The target is a DUF1128 domain-containing protein from Bacillaceae.

Target sequence: MNLTEATDTNLKYILKEIAAHLQVVNSSIMDPEDYDLDKYDDLKMLYDIVKDKGQLSVSETQAFVQELAEIRK

Starting nanobody, numbered sequentially along the chain: QLQLVETGGGLVKPGGSLRLSCVVSGFRIIIFSMAWVRQAPGKELEWVSSIRAYNGRAYYEDSVKGRFTISTDNAKNTLYLQMSSLKPEDTAVYYCARTTGGGRSYDYWGQGTQVTVSS

Computed backbone of the complex, before any changes:
């Protein structure tokens, strides 16, 4: 999977992967229409962190969800 | 066990520079927003600067813009404040803190480090 380019397909994929790793039931963070592609680099950094870190604590999960909310349109 | 330990304070003349460090254990700063706050003698706590550790995006109180630089070394789990062009008004105890919800609410902070700017 080549995630280097900011494309709508890649954005949809990384949001889905972030949501799966966070184990959240709130589907609103999976909606690519709520994010601009100019935020792709930030979202990719968050994706890399969650993929690298394994299991997150409750406070870490809350911090991720808060940051996603701040990135959204 | 969460710990935030500030170092690097001291006595410096006006116009001088100091670099503060905050070594963090017990949580990974890369996931959080971190801040420096200060308290001058007889004054209330004052927010100085915040940083989103994962992307390095930084915010500053107006009076320190252009003189102070906040940064992190995420691999060392360490927060920094580079202070330049120091003024007597910057004299305070400086604390590093973890913010909650990305705001100015703080759930953990250290014991602080004294910065004194005096001729």
């Amino acid at each position: 999977m080549n995630l280097t380019e900011a494309t709508d397909t890649n954005l949809k994929y990384i949001l889905k992967e972030i949501a799966a790793h966070l184990q959240v039931v709130n589907s609103s963070i999976m909606d690519p229409e709520d994010y601009d592609l100019d935020k792709y680099d930030d979202l990719k950094m968050l994706y890399d962190i969650v993929k690298d870190k394994g299991q997150l604590s409750v406070s870490e999960t809350q911090a991720f969800v808060q940051e996603l909310a701040e990135i959204r349109k | 066990q969460l710990q935030l330990v500030e170092t690097g304070g001291g006595l410096v003349k006006p116009g001088g520079s100091l670099r503060l460090s905050c070594v963090v254990s017990g949580f990974r700063i890369i996931i959080f927003s971190m801040a420096w706050v200060r308290q001058a003698p007889g004054k209330e706590l004052e927010w100085v600067s915040s940083i989103r550790a994962y992307n390095g995006r930084a915010y500053y109180e107006d009076s320190v813009k252009g003189r102070f630089t906040i940064s992190t070394d995420n691999a060392k789990n360490t927060l920094y404040l580079q202070m330049s062009s120091l003024k007597p008004e910057d004299t305070a105890v400086y604390y590093c803190a973890r913010t909650t919800g990305g705001g100015r609410s703080y759930d953990y902070w250290g014991q602080g480090t004294q910065v004194t700017v005096s001729s």

All structures and binding changes here were predicted by computation, and none was confirmed by measurement.

## Step 1: Y54Q

Given Y54Q, the variant was expected to bind far less well than the starting design, the first incumbent. In CDR2, Y54 had lain against target D42, M45, L46, I49 and E67 and hydrogen-bonded to E67. The variant could not be placed reliably on the target. Glutamine can form hydrogen bonds, but probably could not cover this largely greasy helical patch as a ring did.

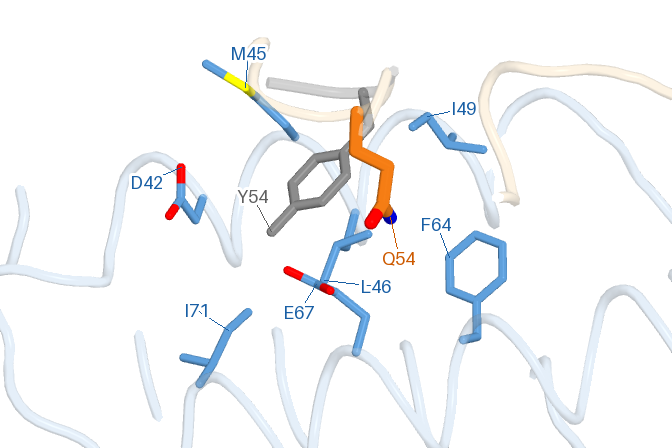
Y54Q laid onto the earlier pose, with the old side chain gray, the new one orange, and target residues including M45, L46 and E67 blue. In every panel, a dashed line is a polar contact in that particular model; only those that persist from model to model count as bonds in the text.

## Step 2: T99A

Once T99A was introduced, the predicted interaction stayed about the same. Neither threonine nor alanine at this CDR3 position touched the target consistently, which may explain the indifference. The incumbent kept T99.

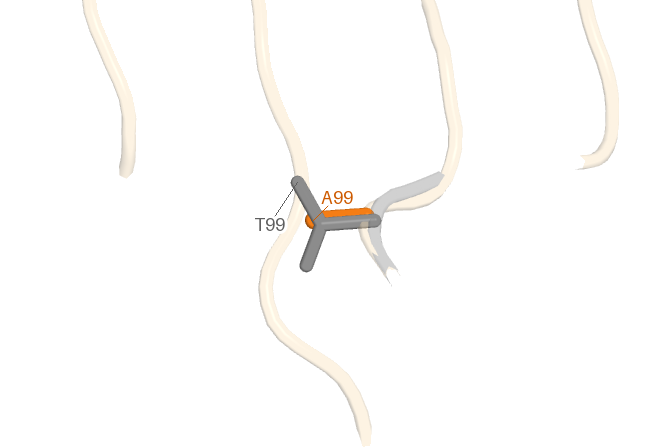
T99A, with no target residue near enough to draw.

## Step 3: N55Y

The bottom line on N55Y was much poorer predicted binding. N55 in CDR2 had hydrogen-bonded to target D42, and no dependable complex emerged with tyrosine. The bulky ring probably could not put its hydroxyl where the short amide had been.

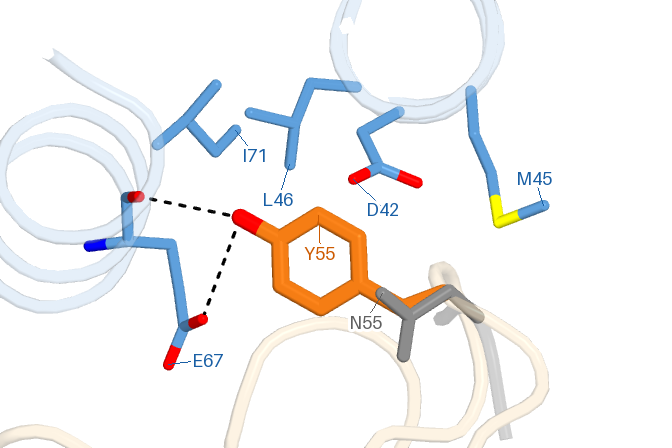
N55Y near target D42, M45 and L46.

## Step 4: N55D

With N55D, the variant was expected to fall far short of the incumbent, and its placement was uncertain. Aspartate nearly matches asparagine in size, so bulk was an unlikely cause. More plausibly, replacing a hydrogen-bond donor with a negative charge turned attraction to target D42 into repulsion.

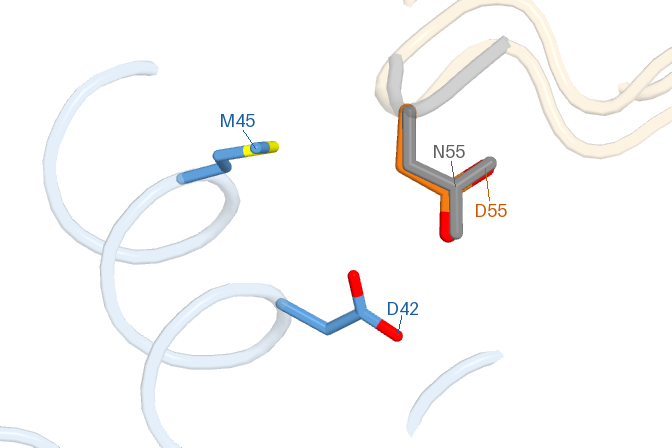
N55D laid onto the earlier pose beside target D42 and M45.

## Step 5: F32W

After F32W, the modelled interaction weakened. In CDR1, F32 had rested on target S59, E60 and A63. Tryptophan kept S59 and A63 but lost E60, while binder Y54 lost contact with target I49. The larger ring may have shifted how the nanobody sat, disturbing a neighbouring loop.

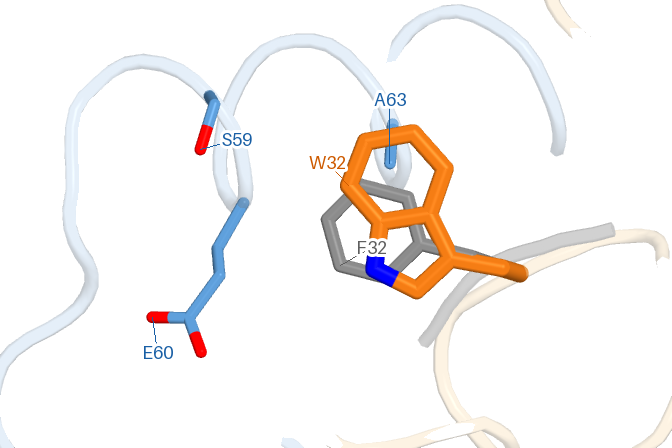
F32W with target S59, E60 and A63.

## Step 6: R28S and Y54R

The net result of R28S with Y54R was much poorer computed binding, without a trustworthy pose. R28 in CDR1 had formed a salt bridge with target E60, which serine cannot do. Y54R put a positive charge where a ring had covered target M45, L46 and I49. That seemed a poor match, though the paired swaps could not be judged separately.

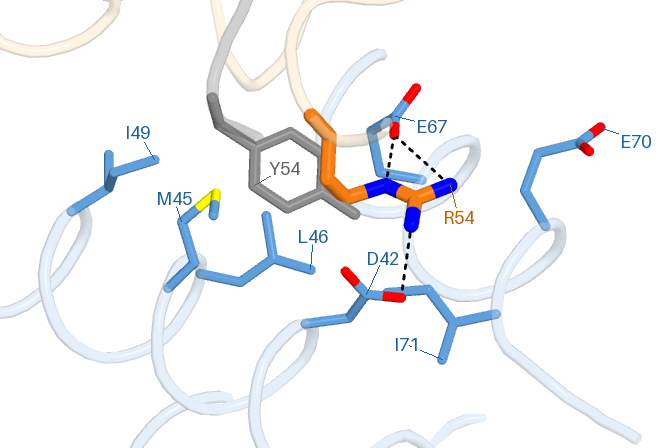
Y54R among target residues including M45, L46, I49 and E67.

## Step 7: R28Y and I30M

Given R28Y and I30M, the variant was expected to bind less well than the incumbent. Tyrosine removed the charge that had paired with target E60, and flexible methionine replaced the branched CDR1 residue that had touched target I49. With no reliable structure for the variant, the contacts could not say which mattered.

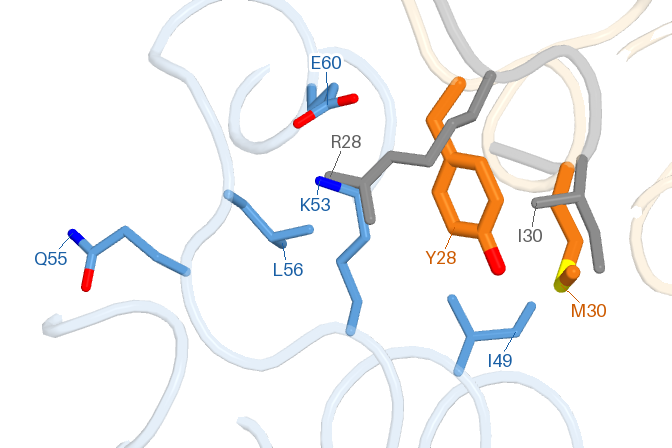
R28Y and I30M near target I49, K53 and E60.

## Step 8: R57Y

Once R57Y was made, the predicted interaction weakened sharply and the pose became doubtful. R57 in CDR2 had formed a salt bridge with target D42, the same residue that binder N55 engaged. Neutral tyrosine offered no counter-charge, suggesting that this acidic spot favored a positive partner.

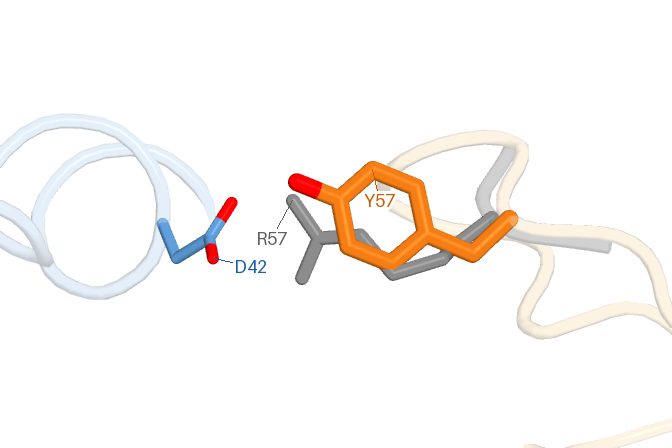
R57Y beside target D42.

## Step 9: R52W

For R52W, the verdict was far poorer predicted binding. R52, also in CDR2, had made salt bridges with target E67 and E70, whereas the tryptophan variant found no convincing position. A large, uncharged ring was probably ill suited to those carboxylates.

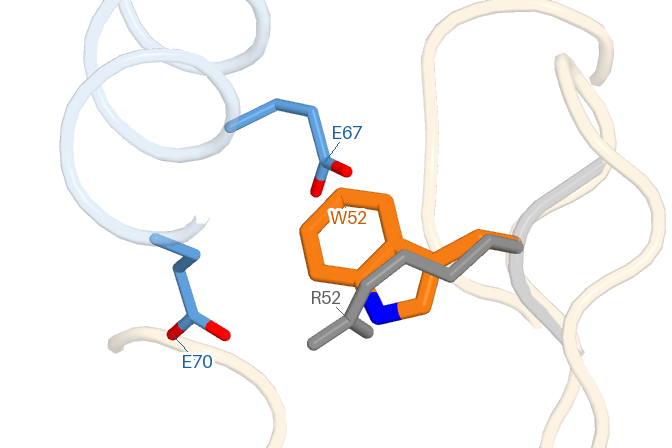
R52W laid onto the earlier pose near target E67 and E70.

## Step 10: I30E and I31L

Carrying I30E and I31L, the variant was expected to trail the incumbent by a wide margin, and its contacts could not be read with confidence. In CDR1, I30 had touched target I49, and I31 had sat against target E60 and F64. A charge facing nonpolar I49 was a plausible liability, but leucine's different branching could also have contributed.

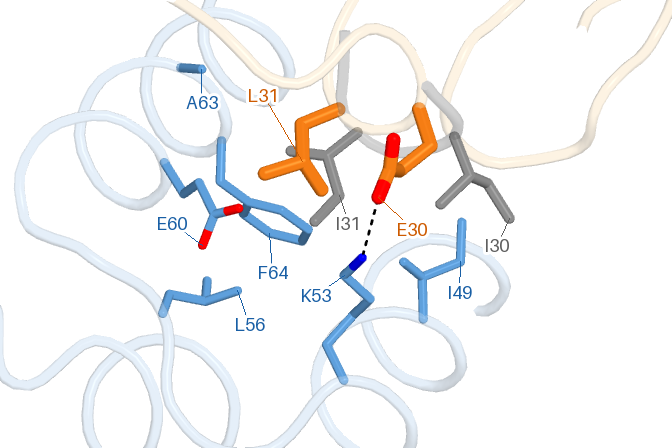
I30E and I31L near target I49, E60 and F64.

## Step 11: I31F and G101Y

Once I31F and G101Y were introduced, the modelled interaction strengthened, and this variant became the incumbent. F31 kept the contacts with target E60 and F64 and also reached target I49, K53 and L56. In CDR3, G101 had only grazed target Q66, while Y101 lay against it. Binder R28 also stopped pressing against the like-charged target K53 and gained a hydrogen bond to the backbone of target Q55.

The rings probably filled space that the smaller residues had left open, though neither swap could take the credit alone.

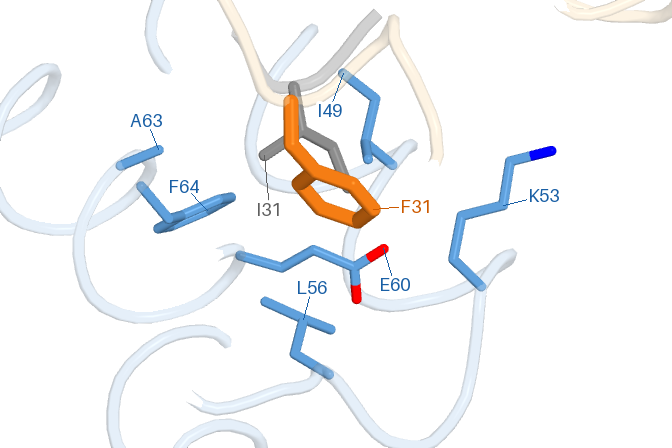
I31F amid target I49, K53, L56, E60 and F64.

## Step 12: R28D and I30F

The bottom line on R28D with I30F was much poorer predicted binding, with no credible complex. In the new incumbent, R28 bonded to the backbone of target K53 and Q55 and paired with target E60, while I30 touched target I49 and K53. Aspartate may have repelled E60, phenylalanine may have crowded its neighbours, or both.

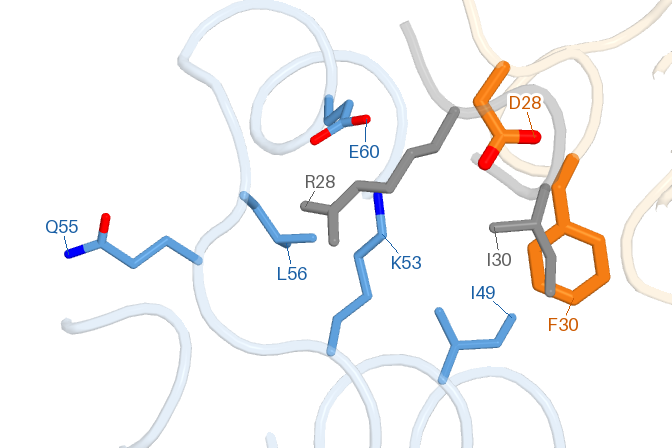
R28D and I30F near target I49, K53, Q55 and E60.

## Step 13: F32Y and Y54G

Given F32Y and Y54G, binding was expected to fall far below the incumbent's, and the variant's pose was unresolved. Glycine removed the whole side chain that had covered target M45, L46 and I49 and bonded to target E67, probably leaving a gap. Any separate effect of adding a hydroxyl to F32, which had faced target S59, E60 and A63, remained unknown.

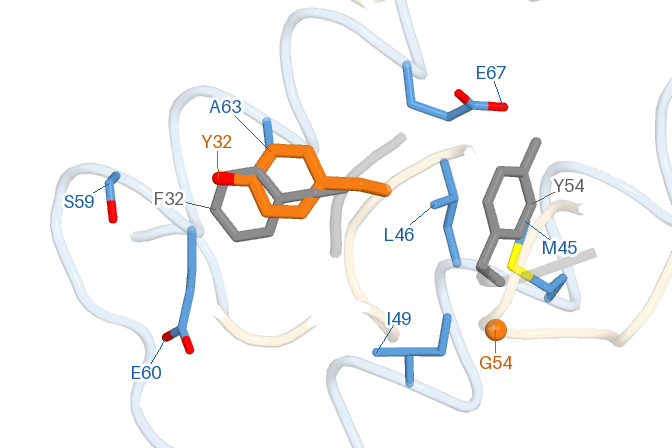
F32Y and Y54G with target residues including M45, L46, S59 and A63.

## Step 14: F31R

With F31R in place, the computed interaction weakened greatly, and no reliable arrangement was found. F31 had nestled among target I49, L56 and F64, flanked by target K53 and E60. Although arginine could in principle pair with E60, burying its charge in such oily surroundings probably cost too much.

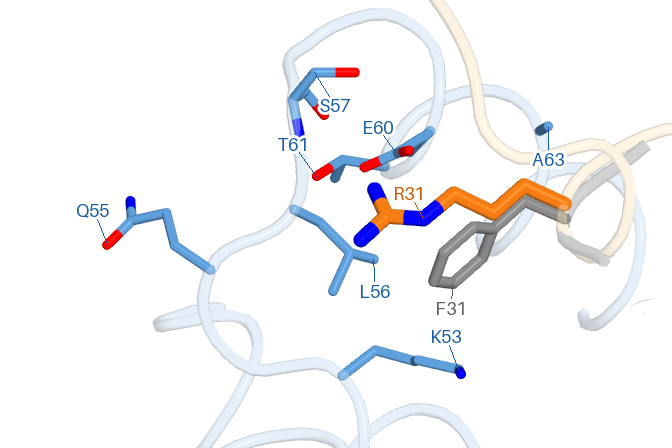
F31R laid onto the earlier pose near target K53, L56 and E60.

## Step 15: R28Q

The upshot of R28Q was improved predicted binding, and the swap joined F31 and Y101 in a new incumbent. Arginine's salt bridge to target E60 and its bonds to the backbone of target K53 and Q55 gave way to a hydrogen bond from Q28 to K53. Binder Y54 also lost its contact with target I49.

These contacts alone did not explain the gain. One possibility was that a neutral amide sat more comfortably than a positive charge near the target's lysine.

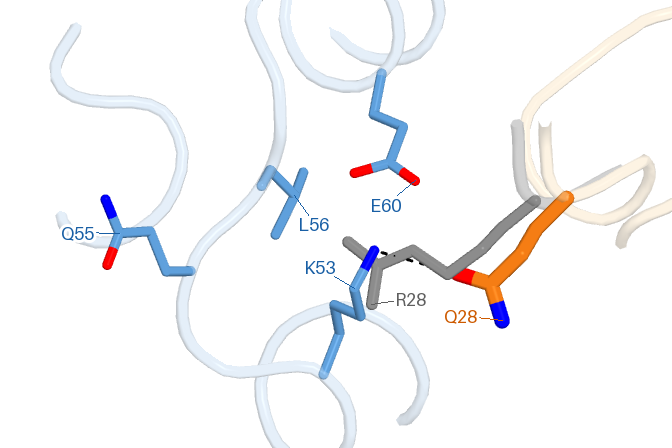
R28Q with target K53, Q55, L56 and E60.

## Step 16: F31I and Y101H

Given F31I and Y101H, the variant was expected to bind far more weakly than the incumbent. Isoleucine still touched target K53, E60 and F64 but no longer reached I49 or L56. Y101, which by now rested on target A63 and E67, gave way to a histidine with a backbone hydrogen bond to target Q66.

Binder R52 regained a salt bridge to target E70, and binder Y54 regained target I49, without making up the loss. Together with step 11, this suggested that the large rings at 31 and 101 mattered, at least as a pair.

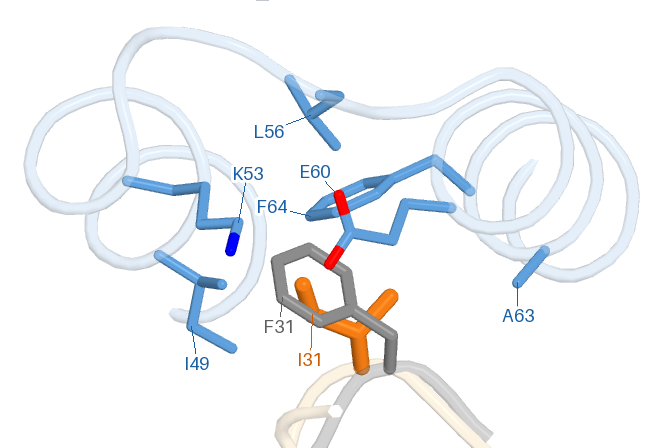
F31I near target I49, L56, E60 and F64.

## Step 17: I30V and Y54F

Once I30V and Y54F were introduced, the predicted interaction weakened drastically, leaving no dependable pose. Both swaps were chemically small. Valine shortened the side chain that touched target I49, and phenylalanine lacked the hydroxyl available to bond with target E67. A ring alone may not have sufficed at 54, but the accompanying swap left that open.

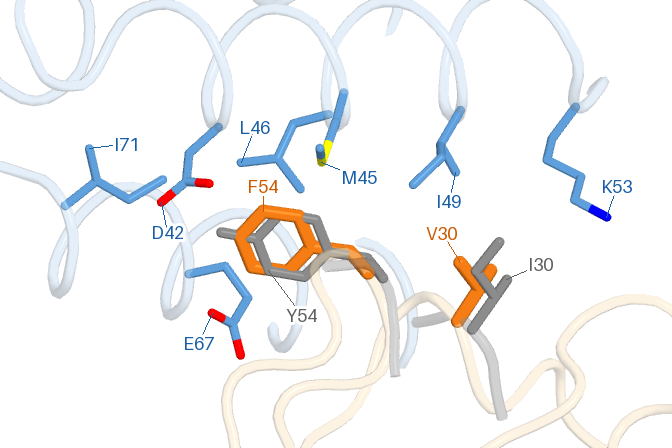
I30V and Y54F near target M45, L46, I49 and E67.

## Step 18: F32L and Y54R

F32L with Y54R came out at far poorer predicted binding, and the variant could not be positioned with confidence. Leucine replaced the flat ring on target S59, E60 and A63, while arginine replaced the ring on target M45 and L46. As in step 6, a charge on that nonpolar patch was a likely but unisolated cause.

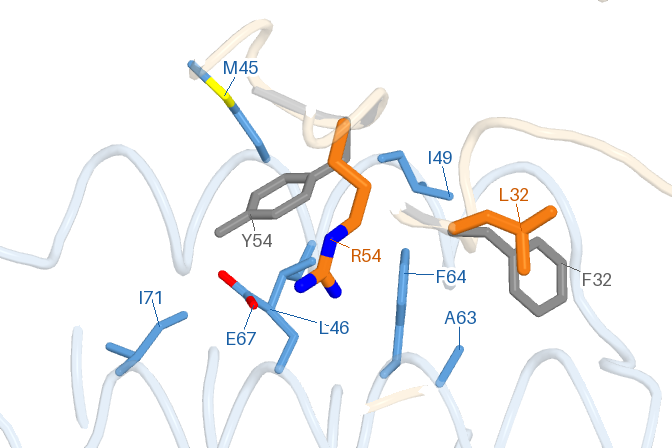
F32L and Y54R laid onto the earlier pose near target M45, L46, A63 and E67.

## The resulting design

The best design was the incumbent from step 15, carrying R28Q, I31F and G101Y. It was predicted to bind far better than the start, with moderate confidence in its modelled interface.

Final sequence: QLQLVETGGGLVKPGGSLRLSCVVSGFQIIFFSMAWVRQAPGKELEWVSSIRAYNGRAYYEDSVKGRFTISTDNAKNTLYLQMSSLKPEDTAVYYCARTTYGGRSYDYWGQGTQVTVSS

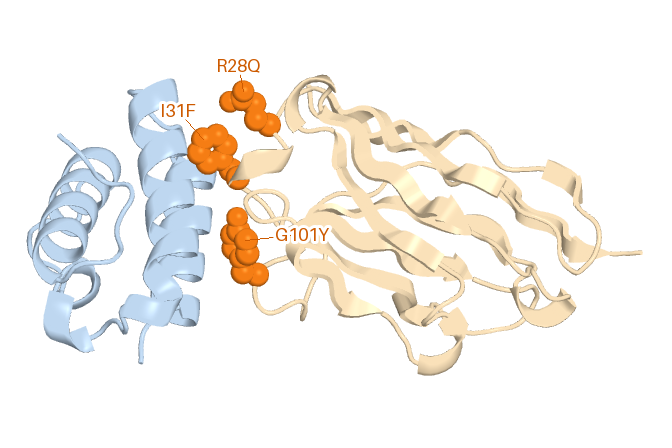
The whole final complex, with the target pale blue, the binder pale orange, and binder side chains Q28, F31 and Y101 as orange spheres.

## What the target wanted

The predictions favored aromatic cover on the target's helices: binder F31 against target I49, L56 and F64, binder F32 against target S59, E60 and A63, and binder Y101 against target A63 and E67. F31 and Y101 showed their benefit together. At binder position 54, tyrosine combined a ring for target M45 and L46 with a hydrogen bond to target E67, and every variant lacking it fared far worse. Binder I30 stayed on target I49, though its replacements were tested only in pairs.

Around these contacts, the predictions favored positive charges and hydrogen-bond donors facing the target's acids, with binder R52 at target E67 and binder N55 and R57 at target D42. Near target K53, they preferred neutral glutamine to arginine at binder position 28, even at the cost of a salt bridge. They argued against a positive charge at binder position 31, tryptophan at 32, an acid or a bulky ring at 55, and trading the arginine at 52 or 57 for an aromatic residue.